A phenylalanine sits in a loop of the flavodoxin-like domain-containing protein from Thermococci, just ahead of a helix that mixes oily and positively charged side chains. This surface was the target for a 70-residue minibinder.

Target sequence: MKGLSSTKTDQSVGEIVRVCIIYDTKRGSTEKVAHWITEAIRDIAEVRVSRVTESPNVDDCDLVVIGAPIYYERPLPSVIEFIRSRNGFDGKRVAVFILCIADKFGKLGKKYTEARYMRLIIEPIRGEIIAKRVFDGWILRENIDQRHLAQDWIKRVLRAFQEGEVIDGIEHP

Starting binder: SLADDRDDIRPPLLDFVRDMLPFIAGEIRETRAKLAKDPNHPKIQQFLKELLEMRALMQKMEAILISLAN

Here is the predicted structure of the unmutated complex.
């Protein structure tokens, strides 16, 4: 015998989270990650996926997922400019991902990625960052298990969003 | 699109290597300073060895990339 309070709780569980996945891409790898992320959650969230060049509106997004490749030692400038044009997603909860090759160079490469690349994309963000992730960029082959890593990651991010949690630290492949 | 991906990846890779080298040099200096205070620390010794090997690798990569850019 469930009370009216339980019914209200069940109705709030039925609300669909609006996830806005926003990216730009140079060689296609970041776009592929964006599509894998979409595939993983399209049945359990309302997903919009856009390149920054489409100038998407973020005002009605619940969760913003922003992604960029590293090109010429910095996140693709179009993504940085988009973040700034949206006031750093102030008032939003944000998940960030980047693609780069430096992470493939062991502990030193991961330290370099955190100290230089991730810092550069985080700096303009004013929203609450709940997750930070690195994926491997293109070198030799498209991917080892990057699809699985991306899909597992976004499911964990969505759960963290729904629970009001933050995934600590920078996750590496 | 893939048609626009004809750009040579070697110039941005050369920039990476050239930026990585001074980063490694800083890490070597810091690690040597730590080792001077604790000379027999096996983890610090191992990290210094790894830094020196990575520097040698990046120097070789730089030479190859410069040669291929022409």

Nothing was measured in a lab; all structures and binding outcomes here were computed.

## Round 1: E27P and M58I

Glu27, in the binder's first helix, formed a salt bridge with target Lys111, while Met58, in the second, touched target Phe105. Predicted binding deteriorated sharply versus the start, and no reliable bound structure emerged. Proline probably disrupted the helix, though either substitution could have contributed.

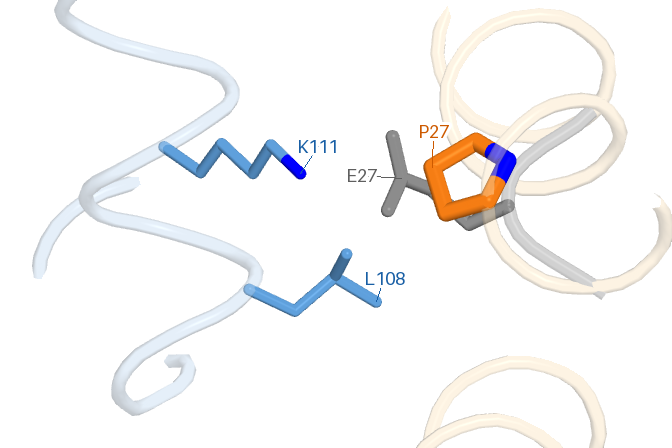
E27P overlaid on the earlier pose, with the old side chain gray, the new one orange, and target Leu108 and Lys111 blue. These views use one predicted model apiece and draw its polar contacts as dashes; the text goes by what most predictions agree on, which may be fewer bonds.

## Round 2: F16I and E27K

The binder's Phe16 nestled among target Glu73, Ala102, Phe105 and Tyr112, and Glu27 paired with Lys111. When both substitutions were introduced, modelled binding weakened greatly, leaving the binder's placement uncertain. Isoleucine may have underfilled the ring's space, and lysine may have repelled Lys111.

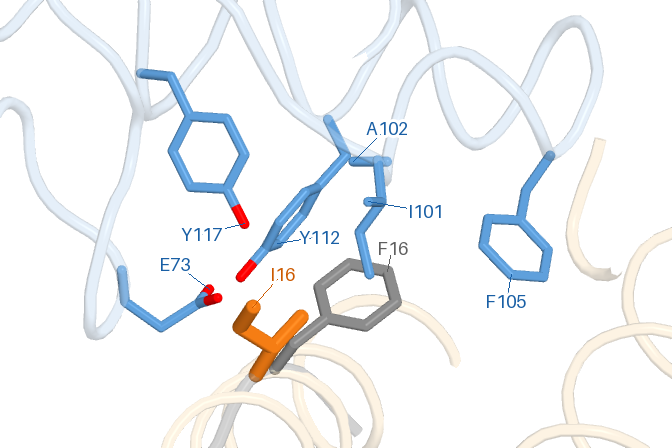
F16I overlaid on the earlier pose, with target Glu73, Ala102, Phe105 and Tyr112.

## Round 3: M20F

Met20, in the binder's first helix, lay against target Leu108 and Tyr112. The prediction was enhanced binding, and M20F was carried forward. Phe20 kept those neighbors and added target Gly109. Glycine has no side chain, so it likely left a hollow that a broad, nonpolar ring could fill.

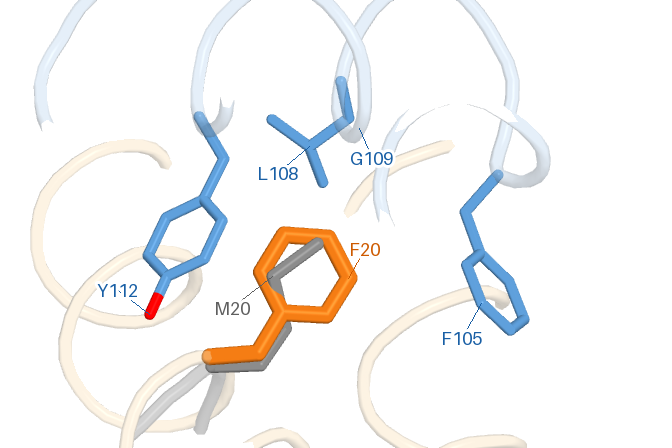
M20F with target Phe105, Leu108, Gly109 and Tyr112.

## Round 4: E27P

This time the binder's Glu27, partner of target Lys111, changed alone. The modelled complex seemed far more loosely bound, with no dependable arrangement. Proline was therefore enough by itself, presumably because it removed both the salt bridge and a backbone hydrogen bond that helices rely on.

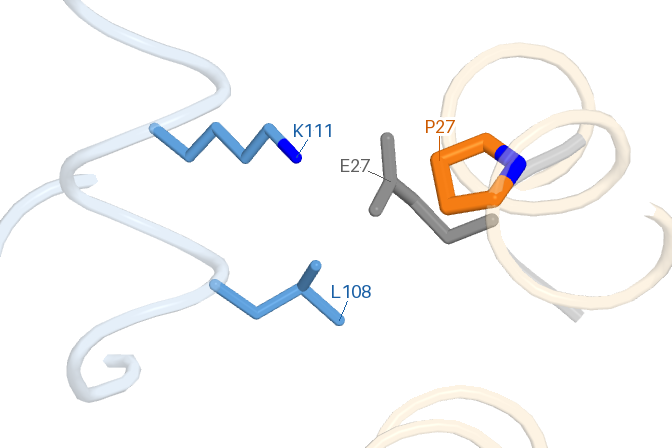
E27P overlaid on the earlier pose, beside target Leu108 and Lys111.

## Round 5: D15L and F16N

The binder's Asp15 rested on target Tyr72, while Phe16 reached Phe105, Tyr112 and their neighbors. Predicted binding fell far below that of the best design so far, and the binder could not be placed reliably. Trading an enclosed ring for a small polar amide was the likelier cause, though it was not isolated.

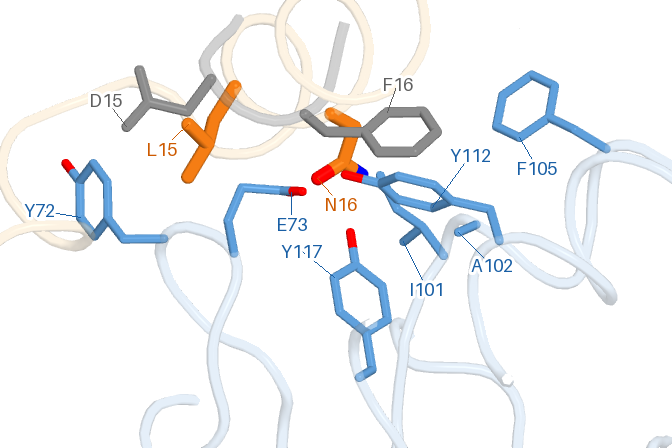
F16N and D15L overlaid on the earlier pose, with target Tyr72, Phe105 and Tyr112.

## Round 6: P11R and D19N

The binder's Pro11 touched target Tyr72. Asp19 formed a salt bridge with target Arg116 but also sat near the target's negative Glu73. Once these substitutions went in, predicted binding improved, and both were kept.

Arg11 still met Tyr72, and Asn19 hydrogen-bonded to Arg116. The neutral amide plausibly eased repulsion from Glu73, although binder Asp15 now lay near that charge. Removing a helical proline may also have helped.

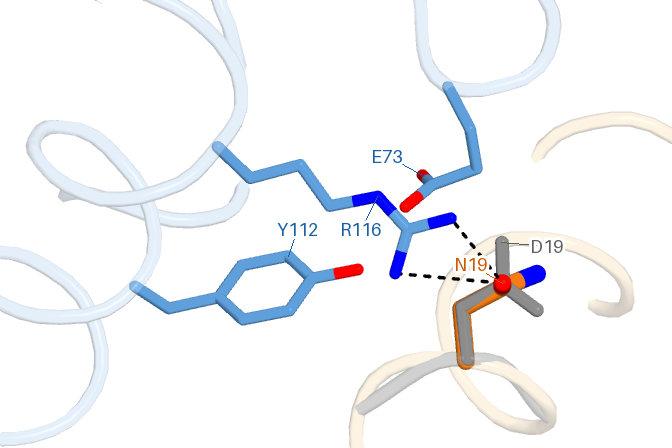
D19N with target Glu73, Tyr112 and Arg116.

## Round 7: F16H and L51K

The binder's Phe16 now also touched target Ile101, and Leu51, in the second helix, met target Leu108. The computed verdict was greatly reduced binding, without a trustworthy structure. Both substitutions put polar groups against oily surfaces, which may explain the loss.

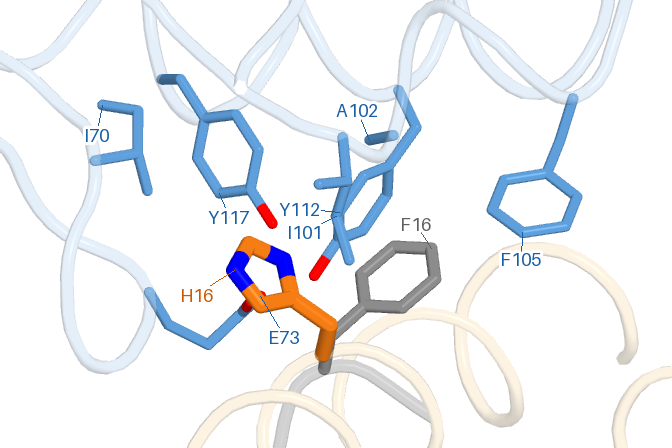
F16H overlaid on the earlier pose, with target Ile101, Ala102, Phe105 and Tyr112.

## Round 8: F20H and F23L

The binder's Phe20 and Phe23 shared target Leu108 and Tyr112, with Phe23 also reaching Lys111. With both replaced, the predicted complex looked much looser and its geometry was uncertain. A polar histidine and a smaller leucine probably covered the target helix poorly.

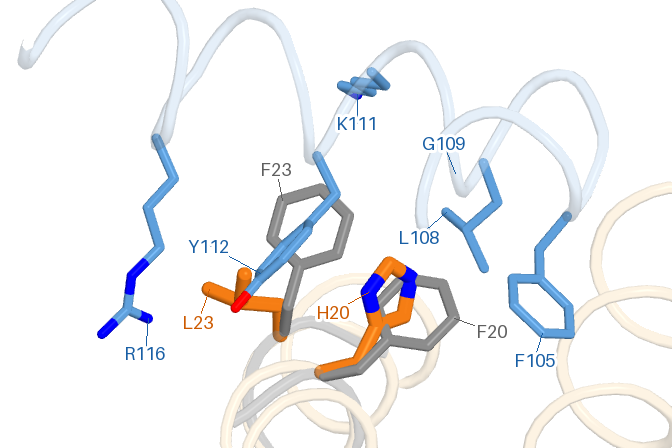
F20H and F23L overlaid on the earlier pose, with target Leu108, Gly109, Lys111 and Tyr112.

## Round 9: D15L and F20N

The binder's Asp15 lay on target Tyr72 near Glu73, while Phe20 covered Leu108, Gly109 and Tyr112. Modelled binding deteriorated steeply. Leu15 touched Tyr72 and Glu73, and binder Asn19 gained a hydrogen bond to Glu73, but Asn20 retained only Tyr112. Losing the ring likely outweighed any gains.

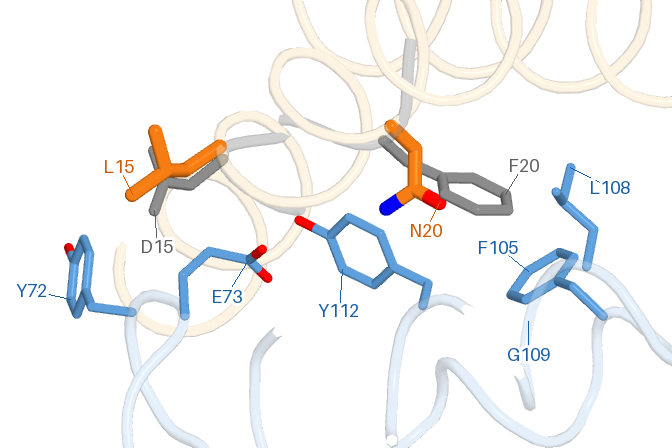
F20N and D15L with target Tyr72, Glu73, Leu108 and Tyr112.

## Round 10: N19L

The binder's Asn19 touched target Glu73 and hydrogen-bonded to Arg116. When leucine took its place, predicted binding weakened. Leu19 stayed against Glu73 but lost Arg116. Although binder Asp15 no longer sat near Glu73, this charged spot apparently preferred a side chain able to hydrogen-bond.

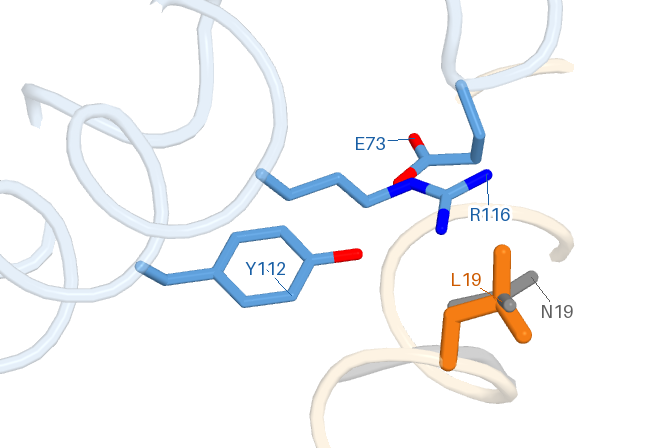
N19L with target Glu73, Tyr112 and Arg116.

## Round 11: D8N and I24Q

In the binder's first helix, Asp8 formed a salt bridge with target Arg27, and Ile24 touched target Leu108. The prediction was essentially unchanged binding, and neither substitution was kept. Asn8 lost the bridge and only grazed target Tyr71. Gln24 still met Leu108, though binder Leu51 and Met54 no longer did. The bridge seemed dispensable, unless the two changes offset each other.

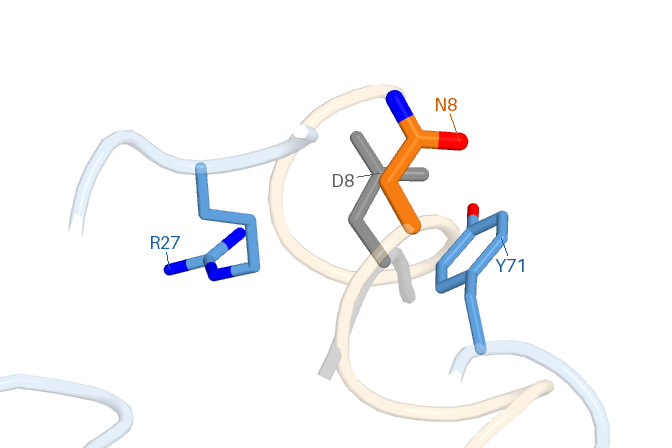
D8N with target Arg27 and Tyr71.

## Round 12: I24R

Here the binder's Ile24, against target Leu108, changed alone. With arginine, the modelled complex seemed far more loosely bound. Arg24 still touched Leu108, so the contacts did not explain the drop. A long, positive side chain may have been unwelcome near the target's lysines.

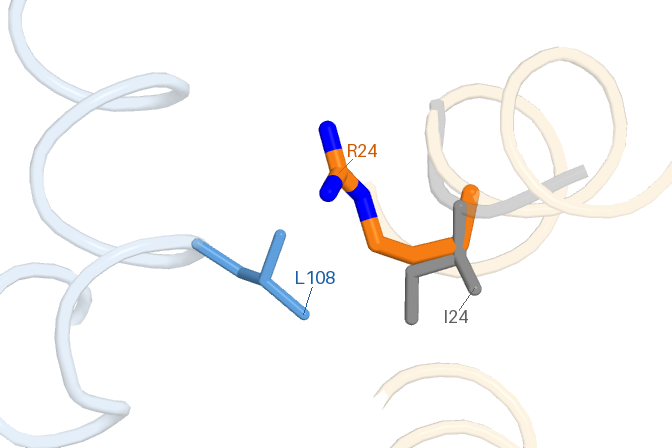
I24R with target Leu108.

## Round 13: I24Y and M54F

The binder's Ile24 met target Leu108, and Met54, in the second helix, spanned Phe105 and Leu108. Computed binding dropped far below that of the best design so far. Tyr24 kept Leu108, but Phe54 held only Phe105. The larger rings may have crowded the interface, even though binder Ile9 and Phe20 gained contact with target Arg27 and Phe105, respectively.

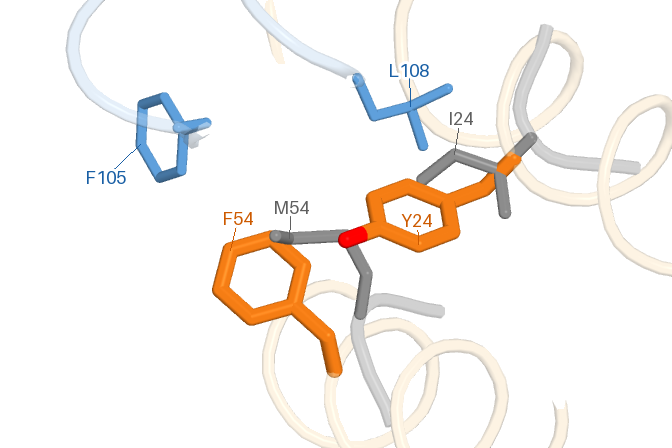
M54F and I24Y with target Phe105 and Leu108.

## Round 14: D5E and L51A

The binder's Asp5 had no lasting contact with the target, while Leu51 leaned on target Leu108. Introducing the pair improved predicted binding, and both were carried forward.

Glu5 still found no steady partner, and Ala51 only brushed Leu108. Binder Phe47 now met that leucine, while Phe23 and Ile24 left it. The small alanine may have let the helices settle differently, but its effect was not separated from that of D5E.

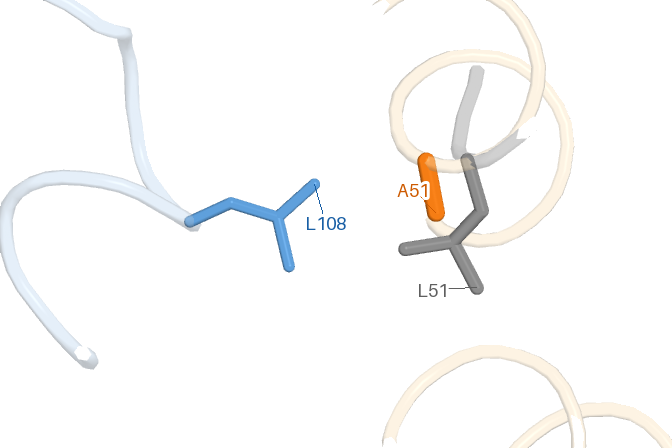
L51A with target Leu108.

## Round 15: I9W and R11W

The binder's Ile9 touched target Arg27 and Trp138, while Arg11 now only skimmed Tyr72. The pair was predicted to do little to binding and was not kept. Trp9 shifted to target Ile139, and Trp11 lay against Tyr72. Extra bulk at this edge seemingly brought no net benefit.

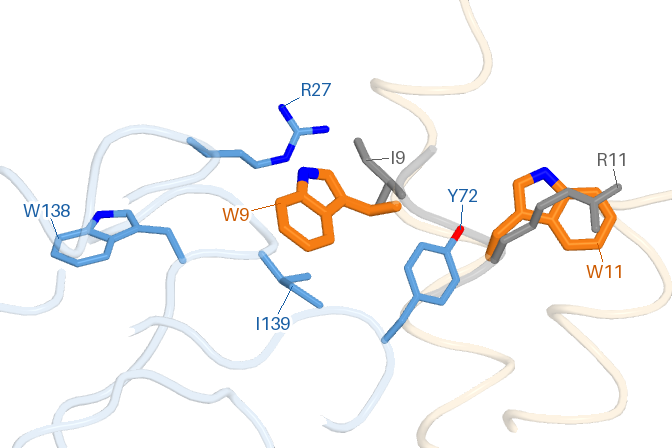
I9W and R11W with target Arg27, Tyr72, Trp138 and Ile139.

## Round 16: F20G and F23L

The binder's Phe20 covered target Phe105, Leu108, Gly109 and Tyr112, and Phe23 met Lys111 and Tyr112. Without these rings, the computed complex seemed far less tightly bound and had no convincing arrangement. Glycine probably left a cavity and loosened the helix, and leucine may have added to the loss.

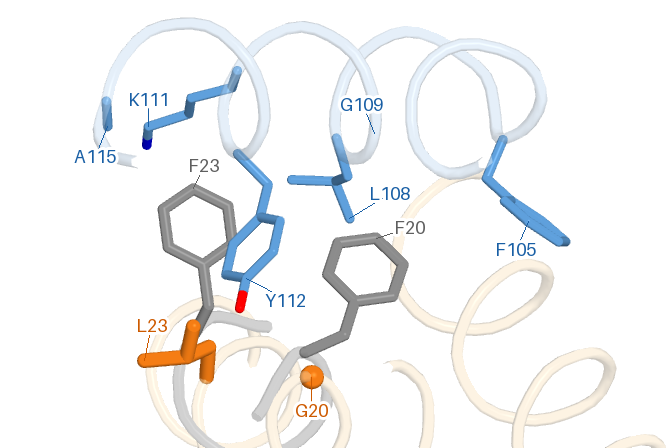
F20G and F23L overlaid on the earlier pose, with target Phe105, Leu108, Lys111 and Tyr112.

## The final design

The best design overall came from round 14 and carried D5E, P11R, D19N, M20F and L51A. Its predicted binding was far better than the start's, with a confidently modelled interface.

Final sequence: SLADERDDIRRPLLDFVRNFLPFIAGEIRETRAKLAKDPNHPKIQQFLKEALEMRALMQKMEAILISLAN

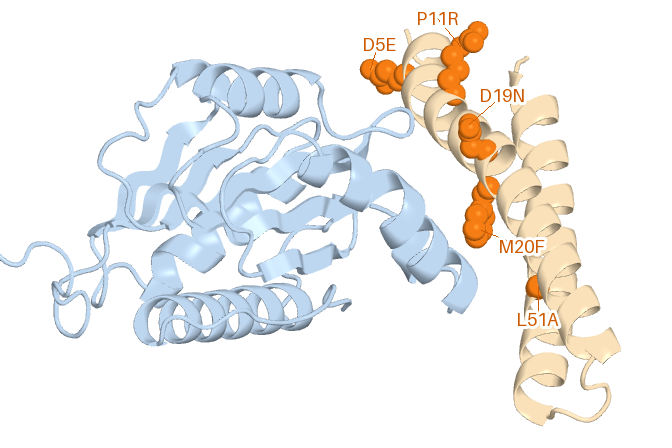
The final complex, with the target pale blue, the binder pale orange, and side chains that differ from the start as orange spheres.

The predictions favored a row of aromatic rings on the binder's first helix: Phe16 against target Phe105 and Tyr112, Phe20 over Leu108 and Gly109, and Phe23 against Lys111 and Tyr112. The evidence was cleanest at position 20, the only one of these changed alone. Alongside them, the models preferred a neutral hydrogen-bonding residue at binder position 19, between target Glu73 and Arg116, and retained Glu27 opposite target Lys111.

On the second helix, the favored design had a small residue at position 51, Phe47 on target Leu108, and Glu50 paired with target Lys107. Its Met54, Met58 and Met61 gathered around target Phe105.

The predictions argued against proline at binder position 27, leucine at 19, arginine at 24, added rings at 24 and 54 together, and smaller or polar replacements for the central phenylalanines.